The target is a DUF6527 family protein from an unclassified Paenibacillus. Its binding site spreads across several strands and neighboring loops, mixing hydrophobic and charged side chains.

Target sequence: MILHPIEWSAGEKAWRFFCPGCKQFHPIVEGQWQFNGDMERPTFSPSLLVGAGTNEVCHSFIVDGKIQYLSDCFHELAGSTVDMPHSERKGMK

Starting nanobody: DVQLQASGGGSVQAGGSLRLSCVASQNIYFFDSMGWYRQVPGSQRERVALIYVTGTKYAGSVEGRFTISRDNAKNSIYLQMNNLKPEDSAVYYCRAQGFPEYWGQGTQVTVSS

Modelled complex:
């Protein structure tokens, strides 16, 4: 699965996806991002940003099932576009 | 919505110890990684320690002195800080990585020589 549904606060939808740049799963919660509803080719708007104000920024767009990393990312995938990986949910019950 | 509340800061002399706590208002097992960052005025927040499902990672300057731990049943992470040095003085923030990104309000650590 590209997006893994998770239980979140009542009335809120959330998913986990694997970020190859950060090498970990991230939760993403509906509401602050507009989701196109496509579980196979997701688009989320606006851009995704973590680590602002640190030396470990990960900044990207998720468009049509791809992660487009901006050049300000701290990791080796900065400036590249990759397919969102299919992954198992590990370590979760 | 998630709230992170950090506590346990204070003033100690060099060589002392402190234990920071960060309590979340929701189950933290949704986050693969949580961590502690610190900031001195005029600088960016820097990573001190991360805890993942699969392990931990430390800044080189704190390795061997600081230990991060995680208790999902209490929705908490901790930072045990031993052998504190004046250069460890900063505001310490806990963080949960995700979208949105969650930060605690910070707790001041002051180490006097």

None of these binders has been made or assayed, so all structures and binding effects are predictions. Numbering is sequential along each chain, not an antibody scheme.

At the start, binder F99 in CDR3 lies among target F17, H26, I28, W33, L48, L49 and V50. In CDR1, F30 and F31 rest against target W8, and D32 forms a salt bridge with target R16. The framework meets target G53, T54 and E56. Each variant is made from, and compared with, the best design so far, and only improvements carry forward.

## Variant 1

What do Y29F, F30G, F99Y and P100S do together?

Predicted affinity falls sharply, and no reliable pose emerges. Glycine removes a ring from target I6, E7 and W8, while tyrosine adds a hydroxyl in largely hydrophobic surroundings. Either could hurt, but the four mutations cannot be separated.

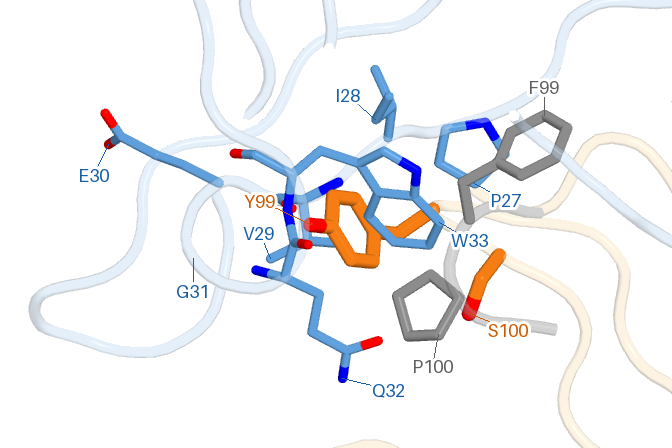
F99Y and P100S laid onto the earlier pose near target V29 and W33, with old side chains gray, new ones orange and target residues blue. Dashes in these pictures mark polar contacts in a single prediction; only those that persist from model to model count as bonds in the text.

## Variant 2

How do F30Q and Y52D fare?

Predicted binding is weaker, with an uncertain pose. Binder Y52 in CDR2 only grazes target Q24, so losing F30's aromatic packing may matter more, though neither mutation is isolated.

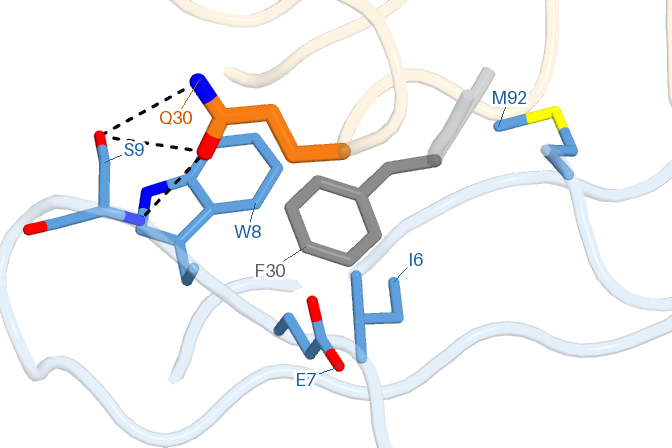
F30Q beside target I6, E7 and W8.

## Variant 3

What is the effect of F99V?

It is predicted to be deleterious. The pose is unresolved, but valine probably cannot span the hydrophobic pocket that the ring occupies around target W33 and L48.

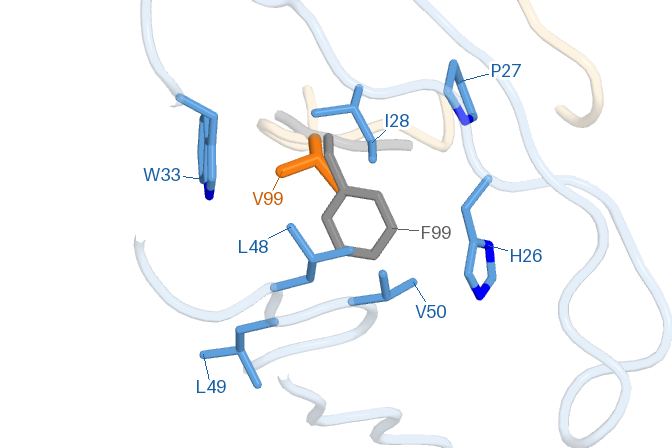
F99V among target H26, W33 and L48.

## Variant 4

What follows from D32Y with Y52Q?

Predicted affinity rises, and both carry forward. Binder Y32 trades the salt bridge to target R16 for packing against target W8 and P27, while Q52 hydrogen-bonds to target Q24. Nearby, binder I28 replaces F30 against target W8. Aromatic burial, the new hydrogen bond or both may help.

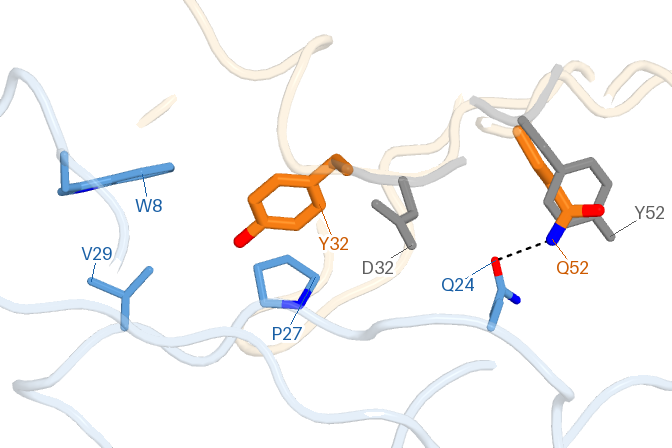
D32Y and Y52Q near target W8, Q24 and P27, with the old binder laid onto the new pose.

## Variant 5

How does the design respond to V53T, R95I, G98L and E101V?

It becomes a far poorer predicted binder, without a dependable pose. Of the replaced residues, only E101 makes firm contact, lying against target V50 and hydrogen-bonding to the target's G51 backbone. Losing its carboxylate is one possible cause.

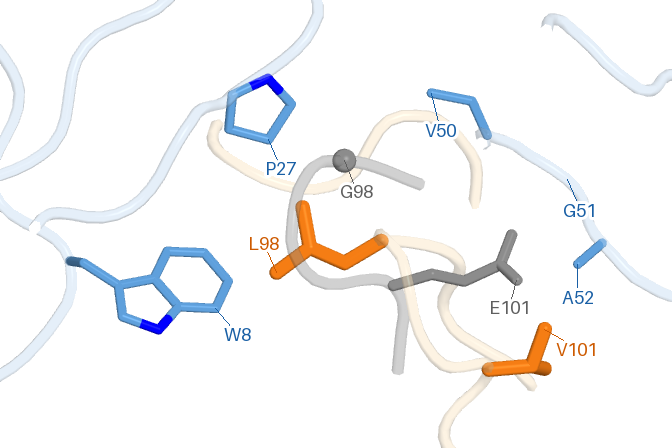
G98L and E101V near target P27, V50 and G51.

## Variant 6

What does P100R do alone?

Predicted binding is much weaker, and the binder cannot be placed confidently. Proline sits against target V29 and W33, where a long, charged side chain seems ill-suited to this pose.

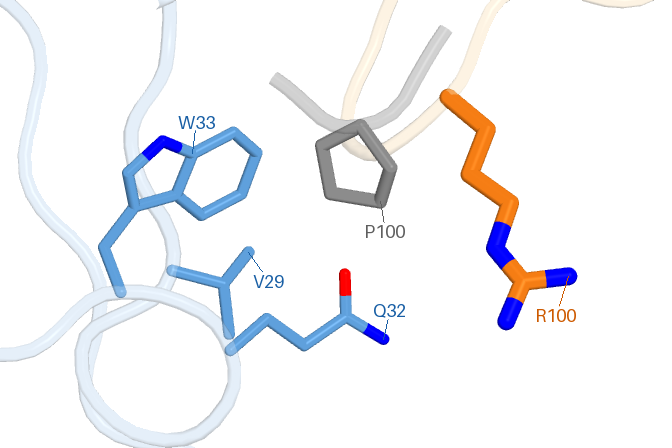
P100R beside target V29, Q32 and W33.

## Variant 7

And G98L alone?

Predicted affinity falls steeply, leaving no clear pose. Binder G98 only brushes target P27 and V50, but this arrangement of CDR3 may need glycine's small size or backbone freedom.

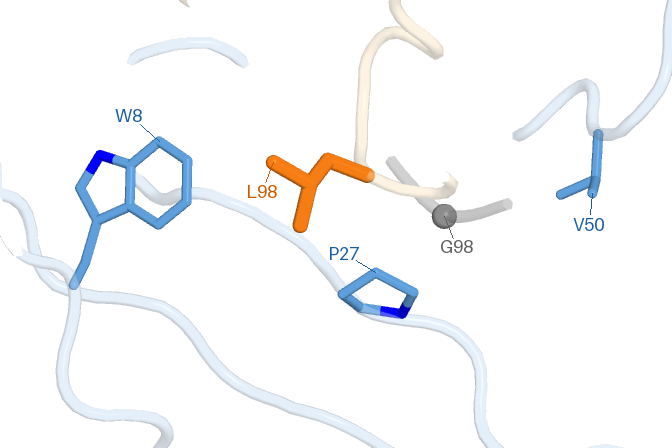
G98L near target W8, P27 and V50.

## Variant 8

What if G98L comes with F99I?

The pair is predicted to be strongly deleterious, and its pose is uncertain. Exchanging the ring near target W33 for a branched side chain does not offset G98L.

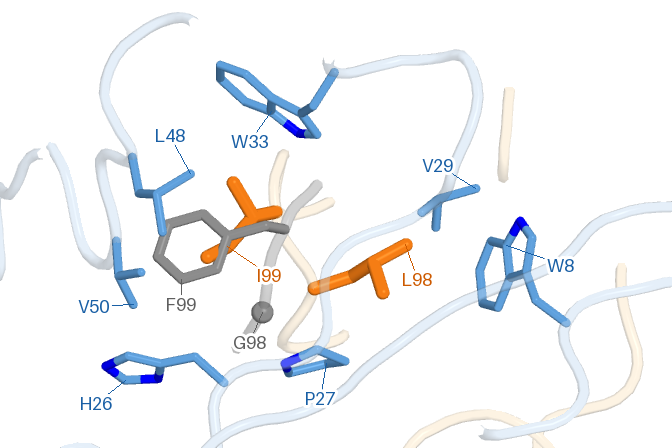
F99I and G98L near target P27, W33 and V50.

## Variant 9

Where do F31W, Y32W and G98A lead?

Predicted binding is far weaker, with no trustworthy pose. Binder F31 and Y32 already lean on target W8, so larger rings may crowd it. Losing the glycine could also contribute.

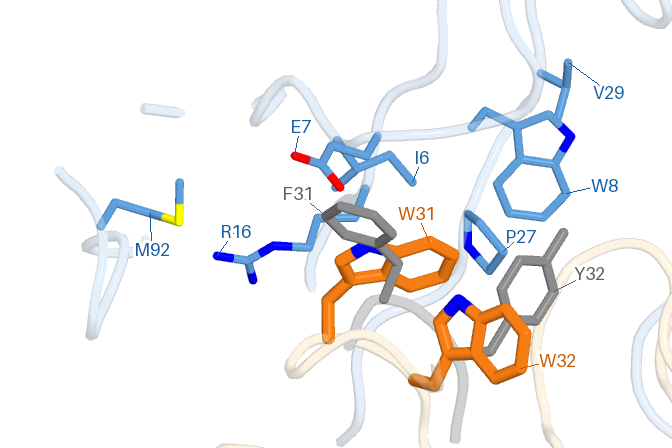
F31W and Y32W around target I6, W8 and P27.

## Variant 10

How does R95D combine with P100R?

The result is a much poorer predicted binder that lacks a settled pose. Aspartate might repel nearby target E56, but P100R, which removes the proline from target V29 and W33, could suffice.

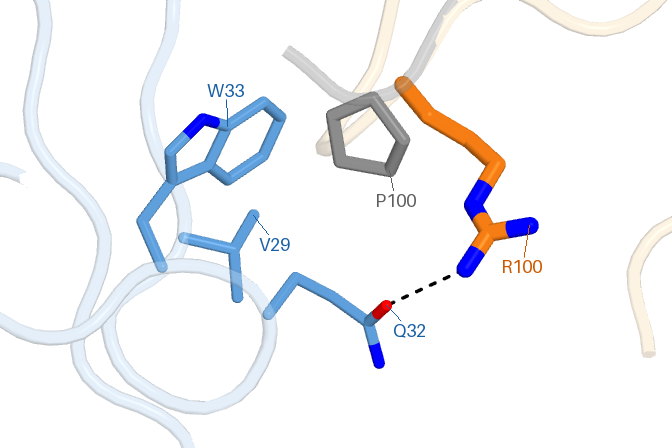
P100R near target V29, Q32 and W33.

## Variant 11

What happens with S33D and G98Q?

Predicted affinity falls markedly, and the pose is unclear. The mutations replace a serine that hydrogen-bonds to target Q24 and add bulk near target P27. Either may be costly.

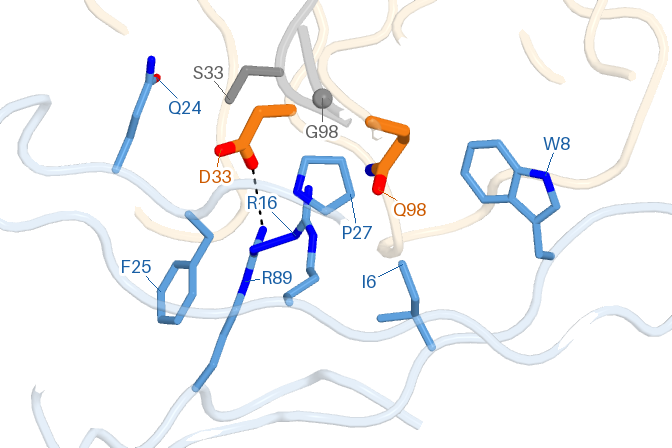
S33D and G98Q near target R16, Q24 and P27.

## Variant 12

What about F30Q, R95G, F99L and P100E?

Together they are predicted to be highly deleterious. Packing by binder F99 and P100 on target W33, and by F30 on target K93, may suffer, though no reliable pose confirms this.

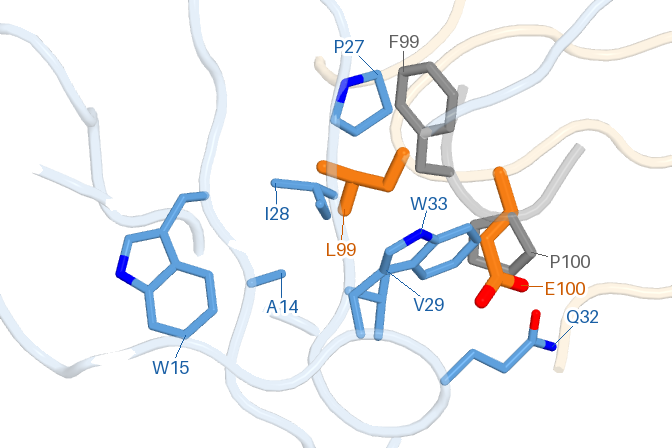
F99L and P100E laid onto the earlier pose near target P27, V29 and W33.

## Variant 13

How do I28R and Y32E affect the design?

Predicted binding is much weaker. Binder R28 still lies against target W8, but E32 gives up tyrosine's packing on target W8 and P27 and scarcely reaches target R16. Binder F31 also leaves target I6 and W8, suggesting that hydrophobic contact is lost without a salt bridge to compensate.

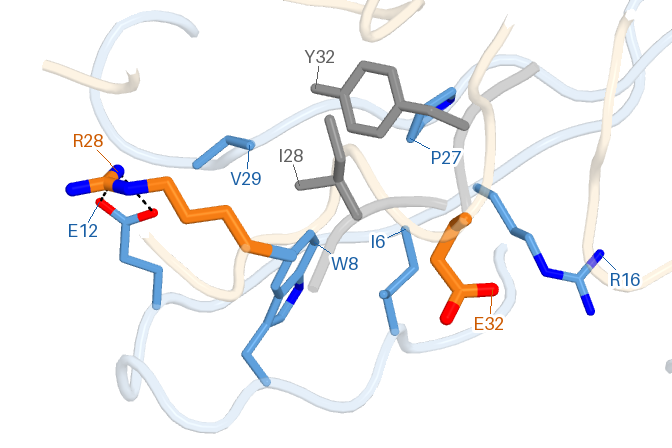
Y32E and I28R near target W8, R16 and P27.

## Variant 14

What comes of Y32D, Q97L, G98L and P100R?

Predicted affinity rises, and all four are kept. The pose shifts, and the restored D32 forms salt bridges with target R16 and R89. Binder L97 exchanges contacts with target Q24 and H26 for target P27, L98 covers target W8, and R100 only skims the surface.

G98L and P100R are each predicted to be deleterious alone, so their effects appear to depend on their neighbors and the pose. No single mutation can take the credit.

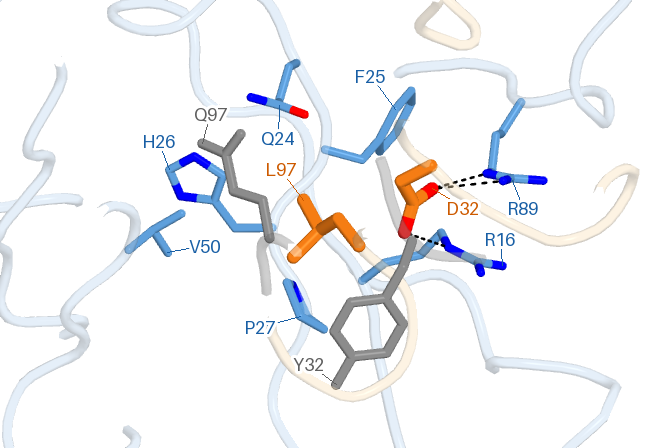
Y32D and Q97L near target R16, P27 and R89.

## Variant 15

What does Y29D change?

It is predicted to be beneficial and is retained. Tyrosine's contacts with target G91 and M92 disappear, and aspartate barely reaches target R89. However, binder F31 and M34 now settle against target M92, so the gain may come from repacking around that methionine.

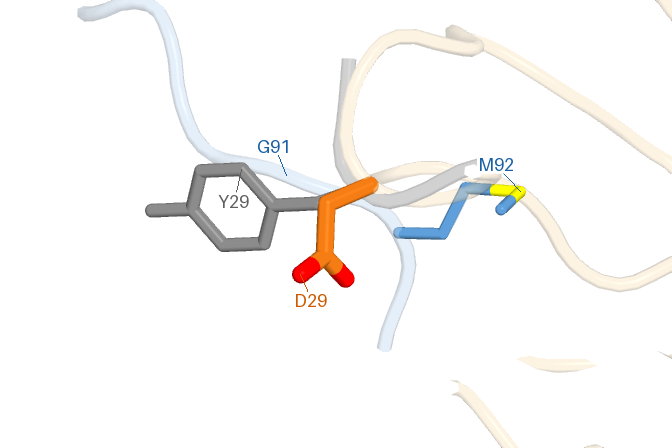
Y29D beside target G91 and M92.

## Variant 16

How do D29N, I51Y and F99M turn out?

They give a better predicted binder and carry forward. Binder N29 makes no steady contact, while Y51 extends CDR2's packing from target M92 to K93. Binder F99, by now out of its original pocket, touches target I6, W8, A14 and V29, whereas methionine touches target W8 and E12. The tyrosine's broader surface may help, but its share is unknown.

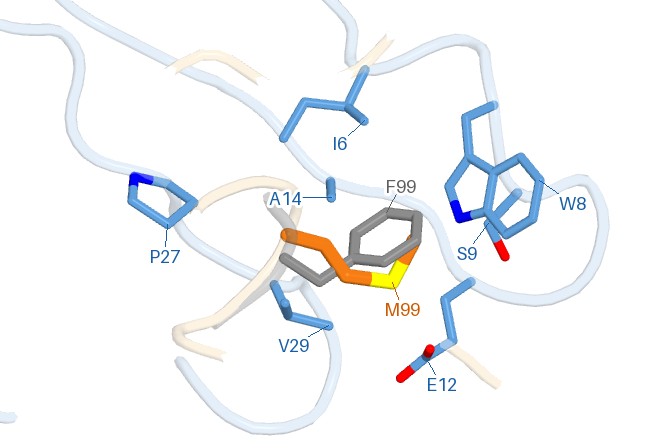
F99M near target I6, W8 and E12.

## Variant 17

What is the result of F30V?

It is predicted to be roughly neutral and is not kept. Both side chains only graze target R16 and R89, suggesting that this position contributes little in the current pose.

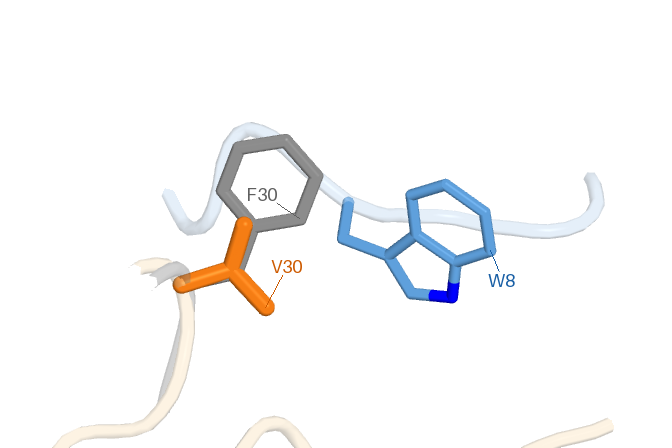
F30V with target W8.

## Variant 18

How do S33L and E101L perform?

Predicted affinity falls greatly, and no convincing pose remains. Leucine may crowd the space near target Q24 and M92 at binder position 33, and at 101 it lacks a polar side chain to engage the target's G51 backbone.

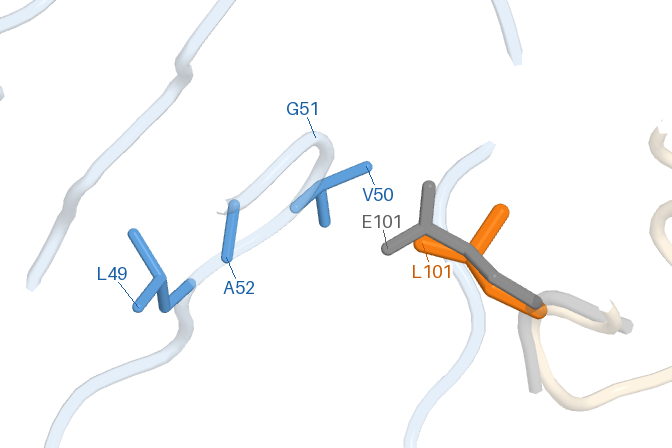
E101L laid onto the earlier pose near target V50 and G51.

## Variant 19

What do F31Q and V53Q bring?

Predicted binding is far weaker. Binder position 31 leaves target M92, and position 53 leaves target Q24 and F25, as both glutamines turn to target R89 and K90. Binder Y51 also loses target M92. The new contacts apparently cannot replace the hydrophobic packing.

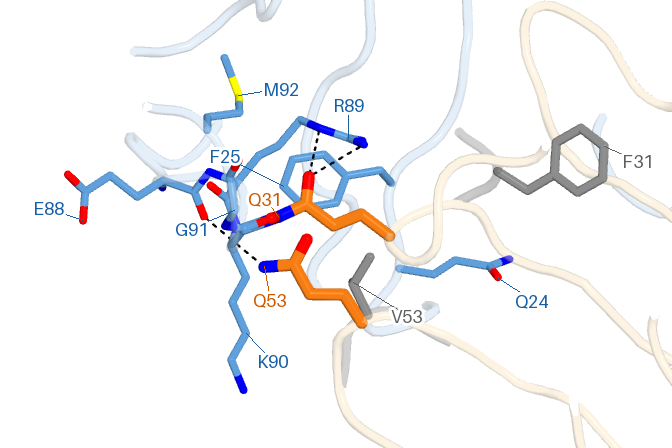
V53Q and F31Q near target F25, R89, K90 and M92.

## What the predictions favor

Variant 16 is the best overall and a far better predicted binder than the start. It carries Y29N, I51Y, Y52Q, Q97L, G98L, F99M and P100R.

Final sequence: DVQLQASGGGSVQAGGSLRLSCVASQNINFFDSMGWYRQVPGSQRERVALYQVTGTKYAGSVEGRFTISRDNAKNSIYLQMNNLKPEDSAVYYCRALLMREYWGQGTQVTVSS

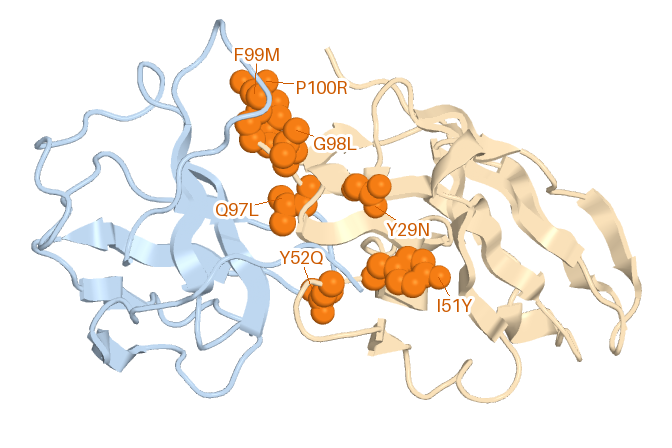
The final complex, with the target pale blue, the binder pale orange and side chains that differ from the start as orange spheres.

The predictions favor hydrophobic cover over several target patches. In CDR3, L97 meets target P27, while L98 and M99 share target W8. Binder F31, M34 and Y51 gather around target M92, and V53 rests on target Q24 and F25.

Complementary charges surround this packing: binder D32 pairs with target R16 and R89, R100 with target E12, and R47 and K57 with target E56. Binder E101 hydrogen-bonds to the target's G51 backbone, and framework Y37 and W103 lie against target T54.

Binder position 30 accepts a smaller side chain in the final pose, and position 29 needs no aromatic ring. The predictions disfavor glutamines at 31 and 53 and hydrophobic replacements for E101, although that evidence comes from combined mutations. They also disfavor the isolated changes tried at 98 to 100 in the original pose, so these side chains are best chosen together, for the pose they will occupy.